# Designing a minibinder against a Bacteroidota nucleotidyl transferase domain

The site on this polymerase nucleotidyl transferase domain-containing protein from Bacteroidota posed a mixed chemical problem. Exposed hydrophobic side chains lay among acidic groups, basic groups and loop backbone, so a binder had to cover nonpolar surface while satisfying polar neighbors.

Target sequence: MRNLIIFDLDKTCLMTNDNSNTFSIIREIVSRILPNSKILLFGSRARKDYSDDSDYDFLIITRETIDIRKKRTLKSVLRKELAQLKIPADILIQSEEEIISKKEITGHILRHVLREGVAL

Starting binder sequence: VDFAYFYGFRELREIRRRLARARGRSSDPDFRELLDRAMRLIDEILRRGGRDSRRARRRFYRLLADIYDWLDQGQ

Backbone model:
């Protein structure tokens, strides 16, 4: 019996789709730089309406809030490492507390990330 | 629903005014540059209109998330 009854496994490339190696690389790099974080893929790659040149949009969910200047440095490091592996990425970093406070703000991207996001 | 079209032109003009006021009150050059980039994206969205503005809208919402981070942390 397939394991799809209760779980949304097919959205995360657990079924060996075209992006499974890429998601493994993303998970490995993120877990090294931001341990104990979670990753949500969103945007065209999550909706599966992308081109080969489309960026990977993902949100890194951290347990503790990170200072804004450190967030900038972390996003730069992550973007650079992923780019060296031909993975063009746009990165958001938000703590669990920040998500709670911002998810209902009309113009904040988090509403859409949480609605369409796919766990990696 | 594509989040890129969440704000209409009237809301974008109002947001632009608020960004300009925030820029005028800030002495932080990094925050001022972030606000400038967001305002330029609004201007591009208003100039292009329609589907031609989708990329600018997407970039704008990313910058807006960063602006909220700056505001919350008291910079």

The 75-residue binder met the target mainly through its N-terminal loop and third helix. All structures and binding changes described here were computed, and none was measured experimentally. Each design was compared with the baseline, the best sequence up to that point, and substitutions were carried forward only where stated.

## 1. Q73I

In the binder's third helix, Q73 hydrogen-bonded to the backbone of target I66 and I68 and rested against D67 and I68. Isoleucine was predicted to diminish binding. It made no lasting target contact, and its inability to form side-chain hydrogen bonds probably cost the helix an anchor.

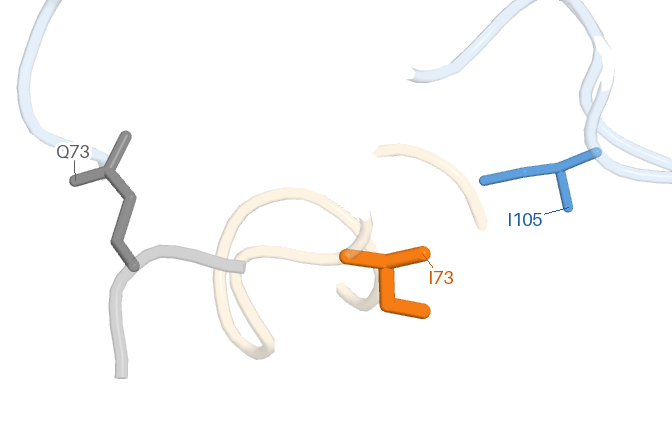
Q73I near target I105, with the old binder laid onto the new pose, the old side chain gray, the new one orange and the target blue. Only one of the repeated predictions is pictured each time, with dashes for its possible hydrogen bonds; some don't hold up in repeat predictions, and the text doesn't count them.

## 2. D72E

Binder D72, next door, formed a salt bridge with target K102. Lengthening it to glutamate was computed to be unfavorable. The bridge survived, so the contacts did not explain the result, though ordering a more flexible side chain may have carried a cost.

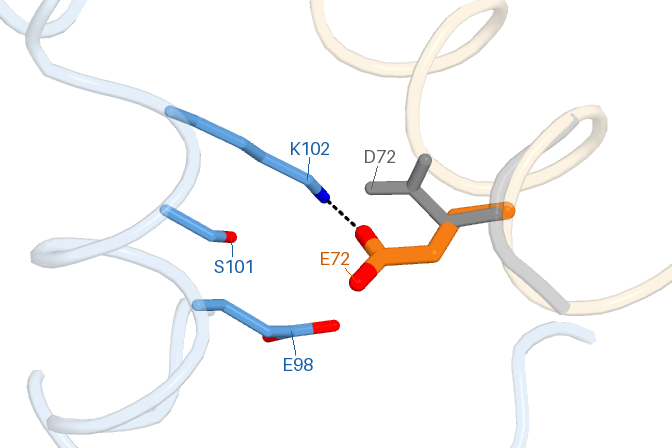
D72E with target E98, S101 and K102.

## 3. A4F

A4, in the binder's N-terminal loop, had no consistent target partner. With phenylalanine, the design was predicted to bind better and became the baseline. The ring lay against target I109, while binder F3 gained contact with target G107 and H108, and binder R58 paired with target D55. The added hydrophobic bulk probably helped seat the loop.

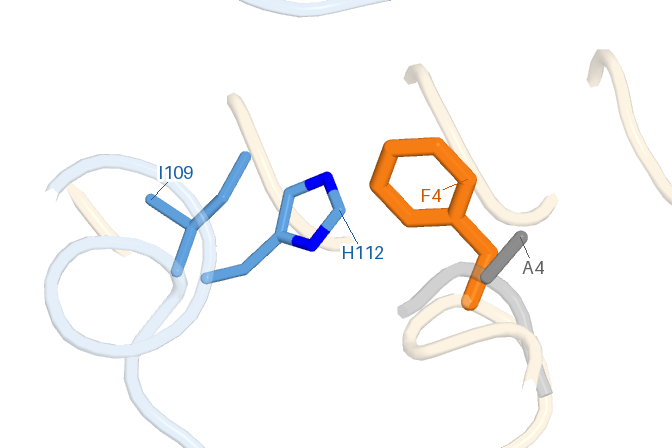
A4F with target I109 and H112.

## 4. A65N

A65, in the binder's third helix, only grazed target L92, H108 and I109. Asparagine was strongly disfavored by the calculation. It pressed against those residues and hydrogen-bonded to target Q94, but binder F3 and F6 lost part of their packing. A larger polar group probably crowded this close approach and disturbed the loop, outweighing the new contacts.

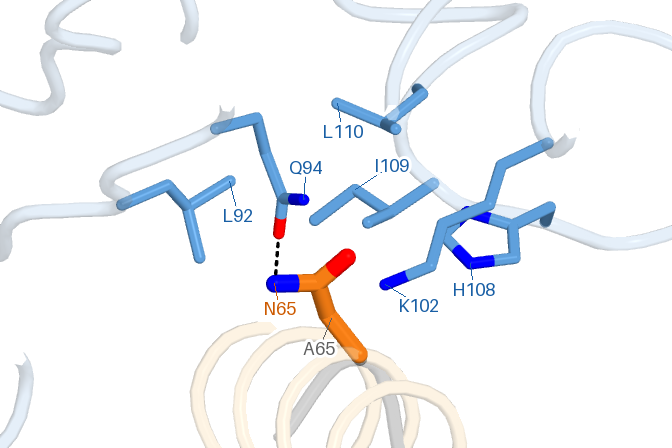
A65N with target L92, Q94, H108 and I109.

## 5. F3E

Binder F3 lay across target G107, H108, I109 and H112. With glutamate in this loop position, the modelled interaction got weaker. E3 kept target H112 and formed a salt bridge with R115, while binder R62 lost contacts along the target's D90 to L92 strand. An ion pair apparently could not replace the ring's broad coverage.

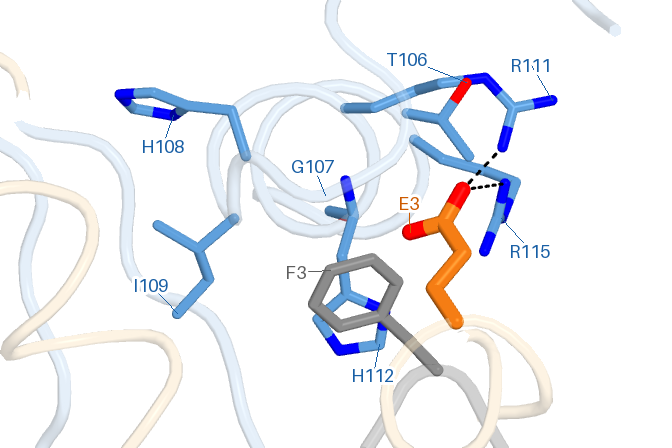
F3E with target G107, H108, I109, H112 and R115.

## 6. D28I

D28, in a binder loop, paired with target R69. Isoleucine left predicted binding about the same. It found no target partner, and binder D30 also lost its bridge to R69, suggesting that these ion pairs contributed little, as is common where water competes for the charges.

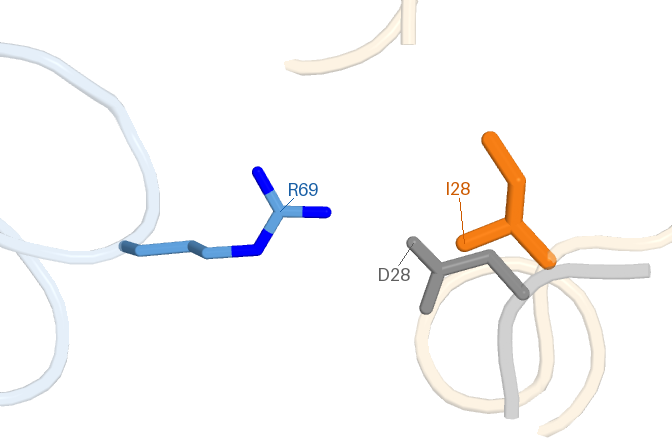
D28I with target R69.

## 7. D30E

In the binder's second helix, D30 formed salt bridges with target R69 and R72 and leaned on R72. Glutamate was computed to be neutral. It preserved those contacts, although binder R58 and R62 lost some polar interactions. This position seemed to tolerate either length of acid.

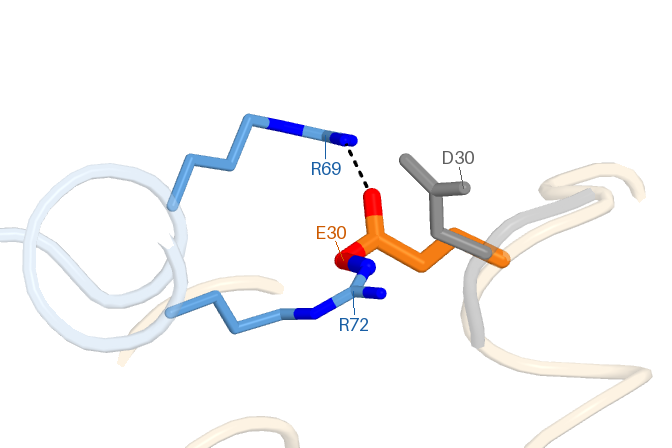
D30E with target R69 and R72.

## 8. L34V

L34, also in the binder's second helix, made no persistent contact with the target. Valine was predicted to boost binding and joined A4F in the baseline. V34 stayed off the interface too, while binder W70 gained packing against target R72 and binder R62 lost a bridge to target D90. No direct contact explained the gain; a shift in helix packing was one possibility.

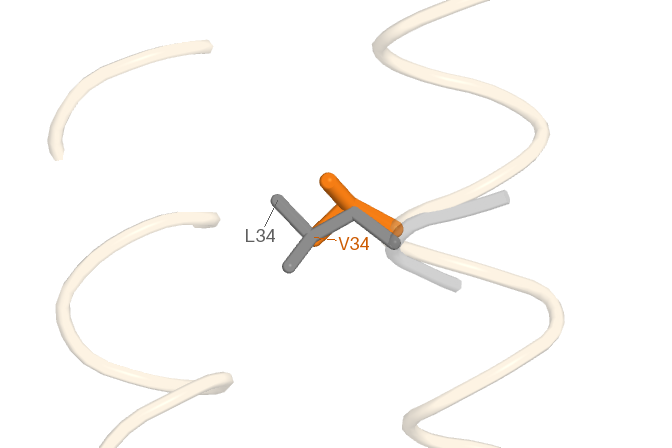
L34V, with no target residue close enough to be drawn.

## 9. R62H

From the third helix, binder R62 formed a salt bridge with target D57, lay against D90 and hydrogen-bonded to its backbone. With histidine, the modelled interaction was essentially unchanged. H62 hydrogen-bonded to target D57 and contacted D90, L92 and I109. New nonpolar packing may have offset the lost ion pair.

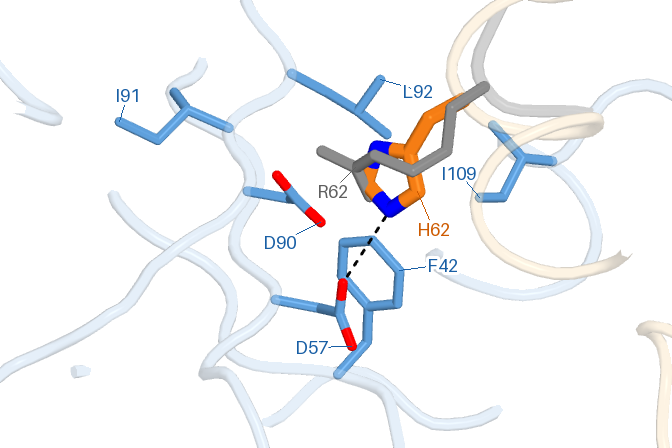
R62H with target D57, D90, L92 and I109.

## 10. L64V

L64, in the binder's third helix, only brushed target G107. The valine design was predicted to bind worse. The same glancing contact remained, leaving the loss unexplained at the interface. Valine is shorter, beta-branched and less suited to helices, so it may have supported the binder's fold less well.

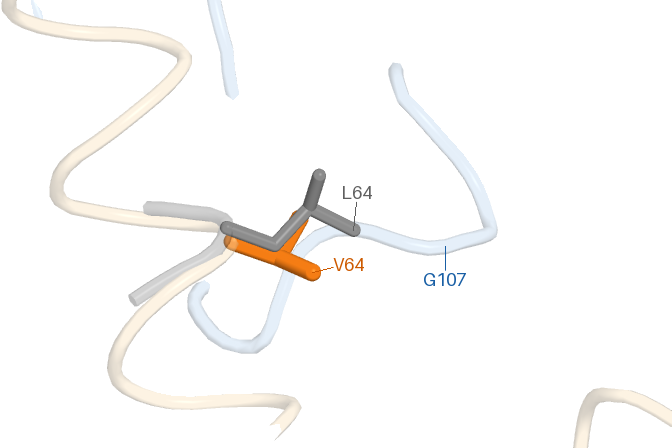
L64V with target G107.

## 11. A65H

The methyl group of binder A65 sat just within reach of target L92, H108 and I109. Histidine was computed to be highly unfavorable. No reliable bound arrangement emerged, so new contacts could not be assigned. Together with asparagine, it suggested that there was little room here for a larger polar side chain.

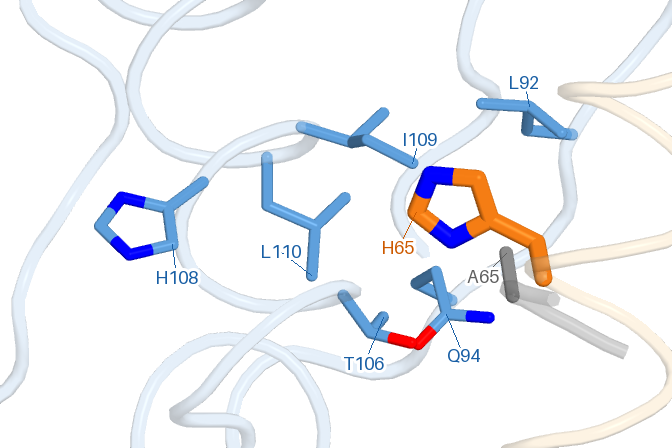
A65H with target L92, Q94, H108 and I109.

## 12. D69N

Binder D69, in the third helix, bridged target K71 and K102, hydrogen-bonded to Q94 and touched I68, with the like-charged E98 nearby. Asparagine was predicted to diminish binding sharply, and the binder could not be placed with confidence. Since the two side chains are similar in size, the charge between the lysines probably mattered far more than any repulsion from E98.

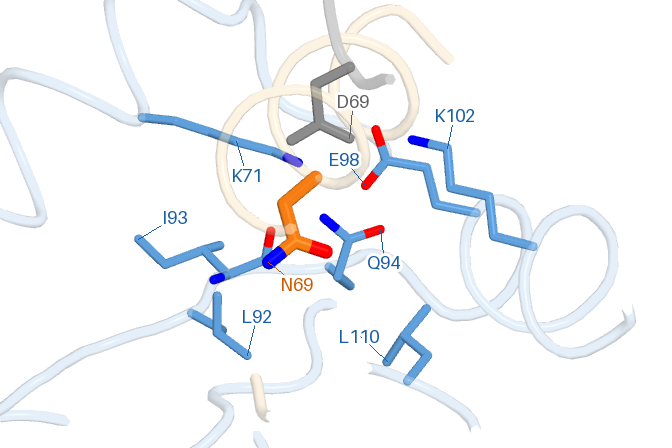
D69N laid onto the earlier design's pose, with target K71, Q94, E98 and K102.

## 13. R58Y

R58, in the binder's third helix, formed salt bridges with target D55, D57 and D90. Tyrosine was neither favored nor disfavored by the calculation. It hydrogen-bonded to target D57, while binder R62 picked up a bridge to target D90 and contact with I109, which may have compensated.

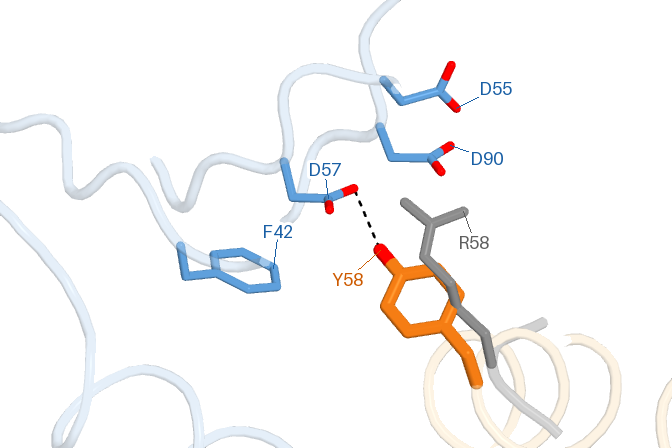
R58Y with target F42, D55, D57 and D90.

## 14. F4Y

The baseline's loop residue F4 rested on target I109. The tyrosine design was predicted to bind about equally well. Y4 only skimmed target F42 and I109, suggesting that aromatic bulk in the loop mattered more than the ring's exact fit.

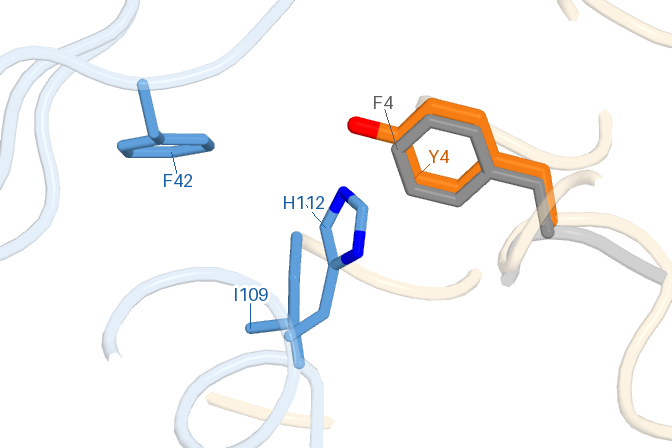
F4Y with target F42, I109 and H112.

## 15. L64T

Binder L64 had only marginal contact with target G107. With threonine, the modelled interaction got much weaker. T64 hydrogen-bonded to the backbone of target I109, but binder F3 and F6 lost some packing, and binder D69 lost its bridge to target K102. As with valine, a short, branched residue probably unsettled the helix, and polarity may have compounded the damage.

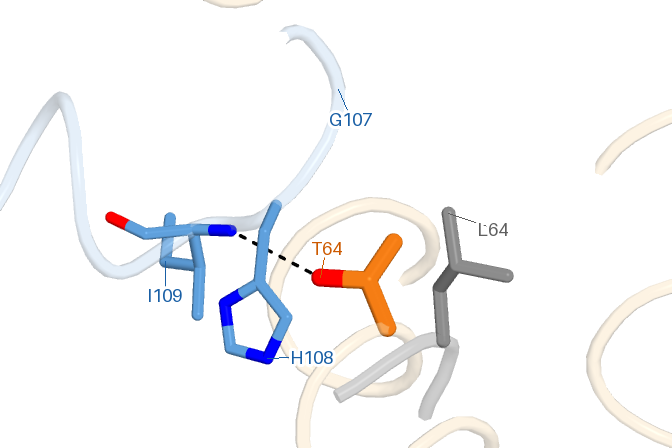
L64T with target G107, H108 and I109.

## 16. R58K

Binder R58 faced the target's acidic cluster of D55, D57 and D90. Lysine made no appreciable difference to predicted binding. It retained the bridges to D57 and D90 but not D55. Like tyrosine, it suggested that arginine's particular geometry was dispensable here.

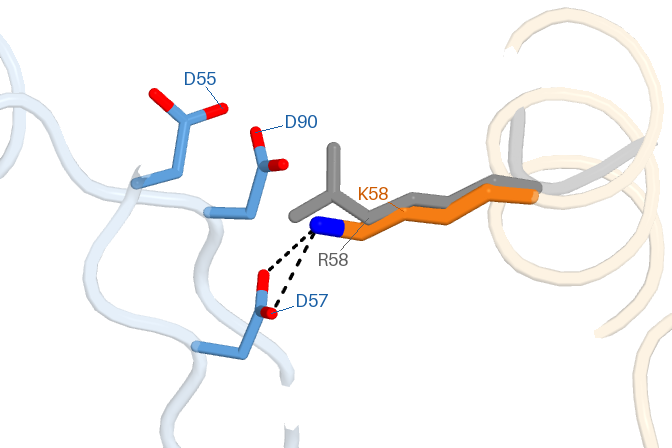
R58K with target D55, D57 and D90.

## 17. R62W

Binder R62 engaged target D57 through its charge and D90 through packing and a backbone hydrogen bond. Tryptophan was favored by the calculation and was kept. Its indole lay against target F42, D57, D90, I91, L92 and I109, and binder Y7 gained a hydrogen bond to the backbone of target T106. Where histidine had broken even, the larger ring probably buried enough nonpolar surface to outweigh the lost salt bridge.

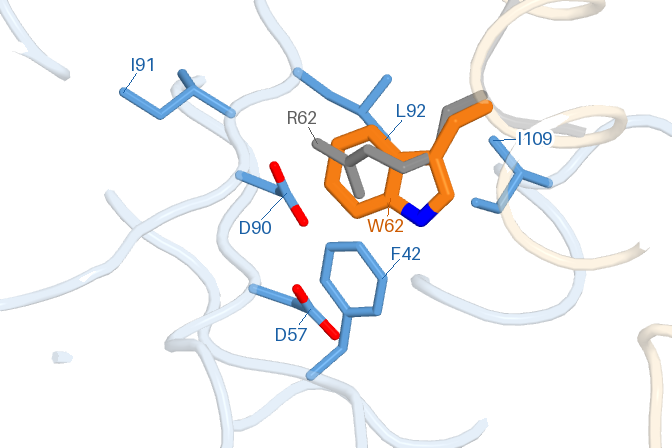
R62W with target F42, D57, D90, I91, L92 and I109.

## What this target wants from a binder

The best design overall, A4F/L34V/R62W, was predicted to bind far better than the start, with a confidently modelled interface.

Final binder sequence: VDFFYFYGFRELREIRRRLARARGRSSDPDFREVLDRAMRLIDEILRRGGRDSRRARRRFYWLLADIYDWLDQGQ

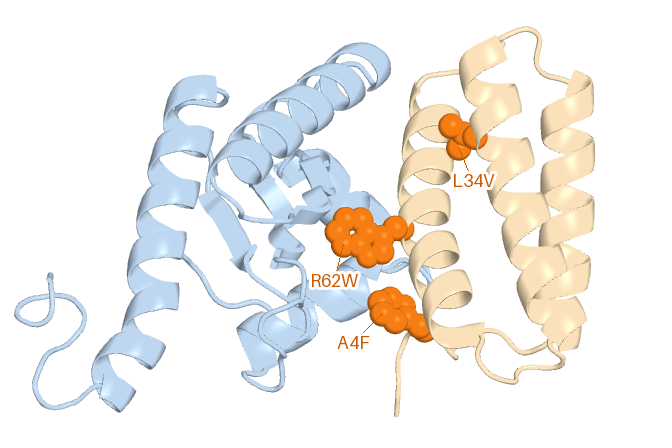
The final complex, with the target pale blue, the binder pale orange and side chains that differ from the start as orange spheres.

The predictions favored aromatic side chains around target I109: phenylalanine at binder position 3 and tryptophan at 62, which also reached target F42 and L92. Either phenylalanine or tyrosine suited binder position 4, although F4 had no steady contact in the final complex and may have acted through the loop.

Toward the binder's C-terminus, the calculations preferred specific polar groups: aspartate at 69 between target K71 and K102, aspartate rather than glutamate at 72, and glutamine at 73 to meet the target backbone. Within the binder, they favored valine at 34 and leucine at 64, probably for structural reasons. Binder positions 28, 30 and 58 tolerated the substitutions tried.

The changes to avoid, judging by the largest predicted losses, were neutralizing binder D69, putting threonine at 64, and replacing the small A65 with a larger polar residue, even one that offered a new hydrogen bond.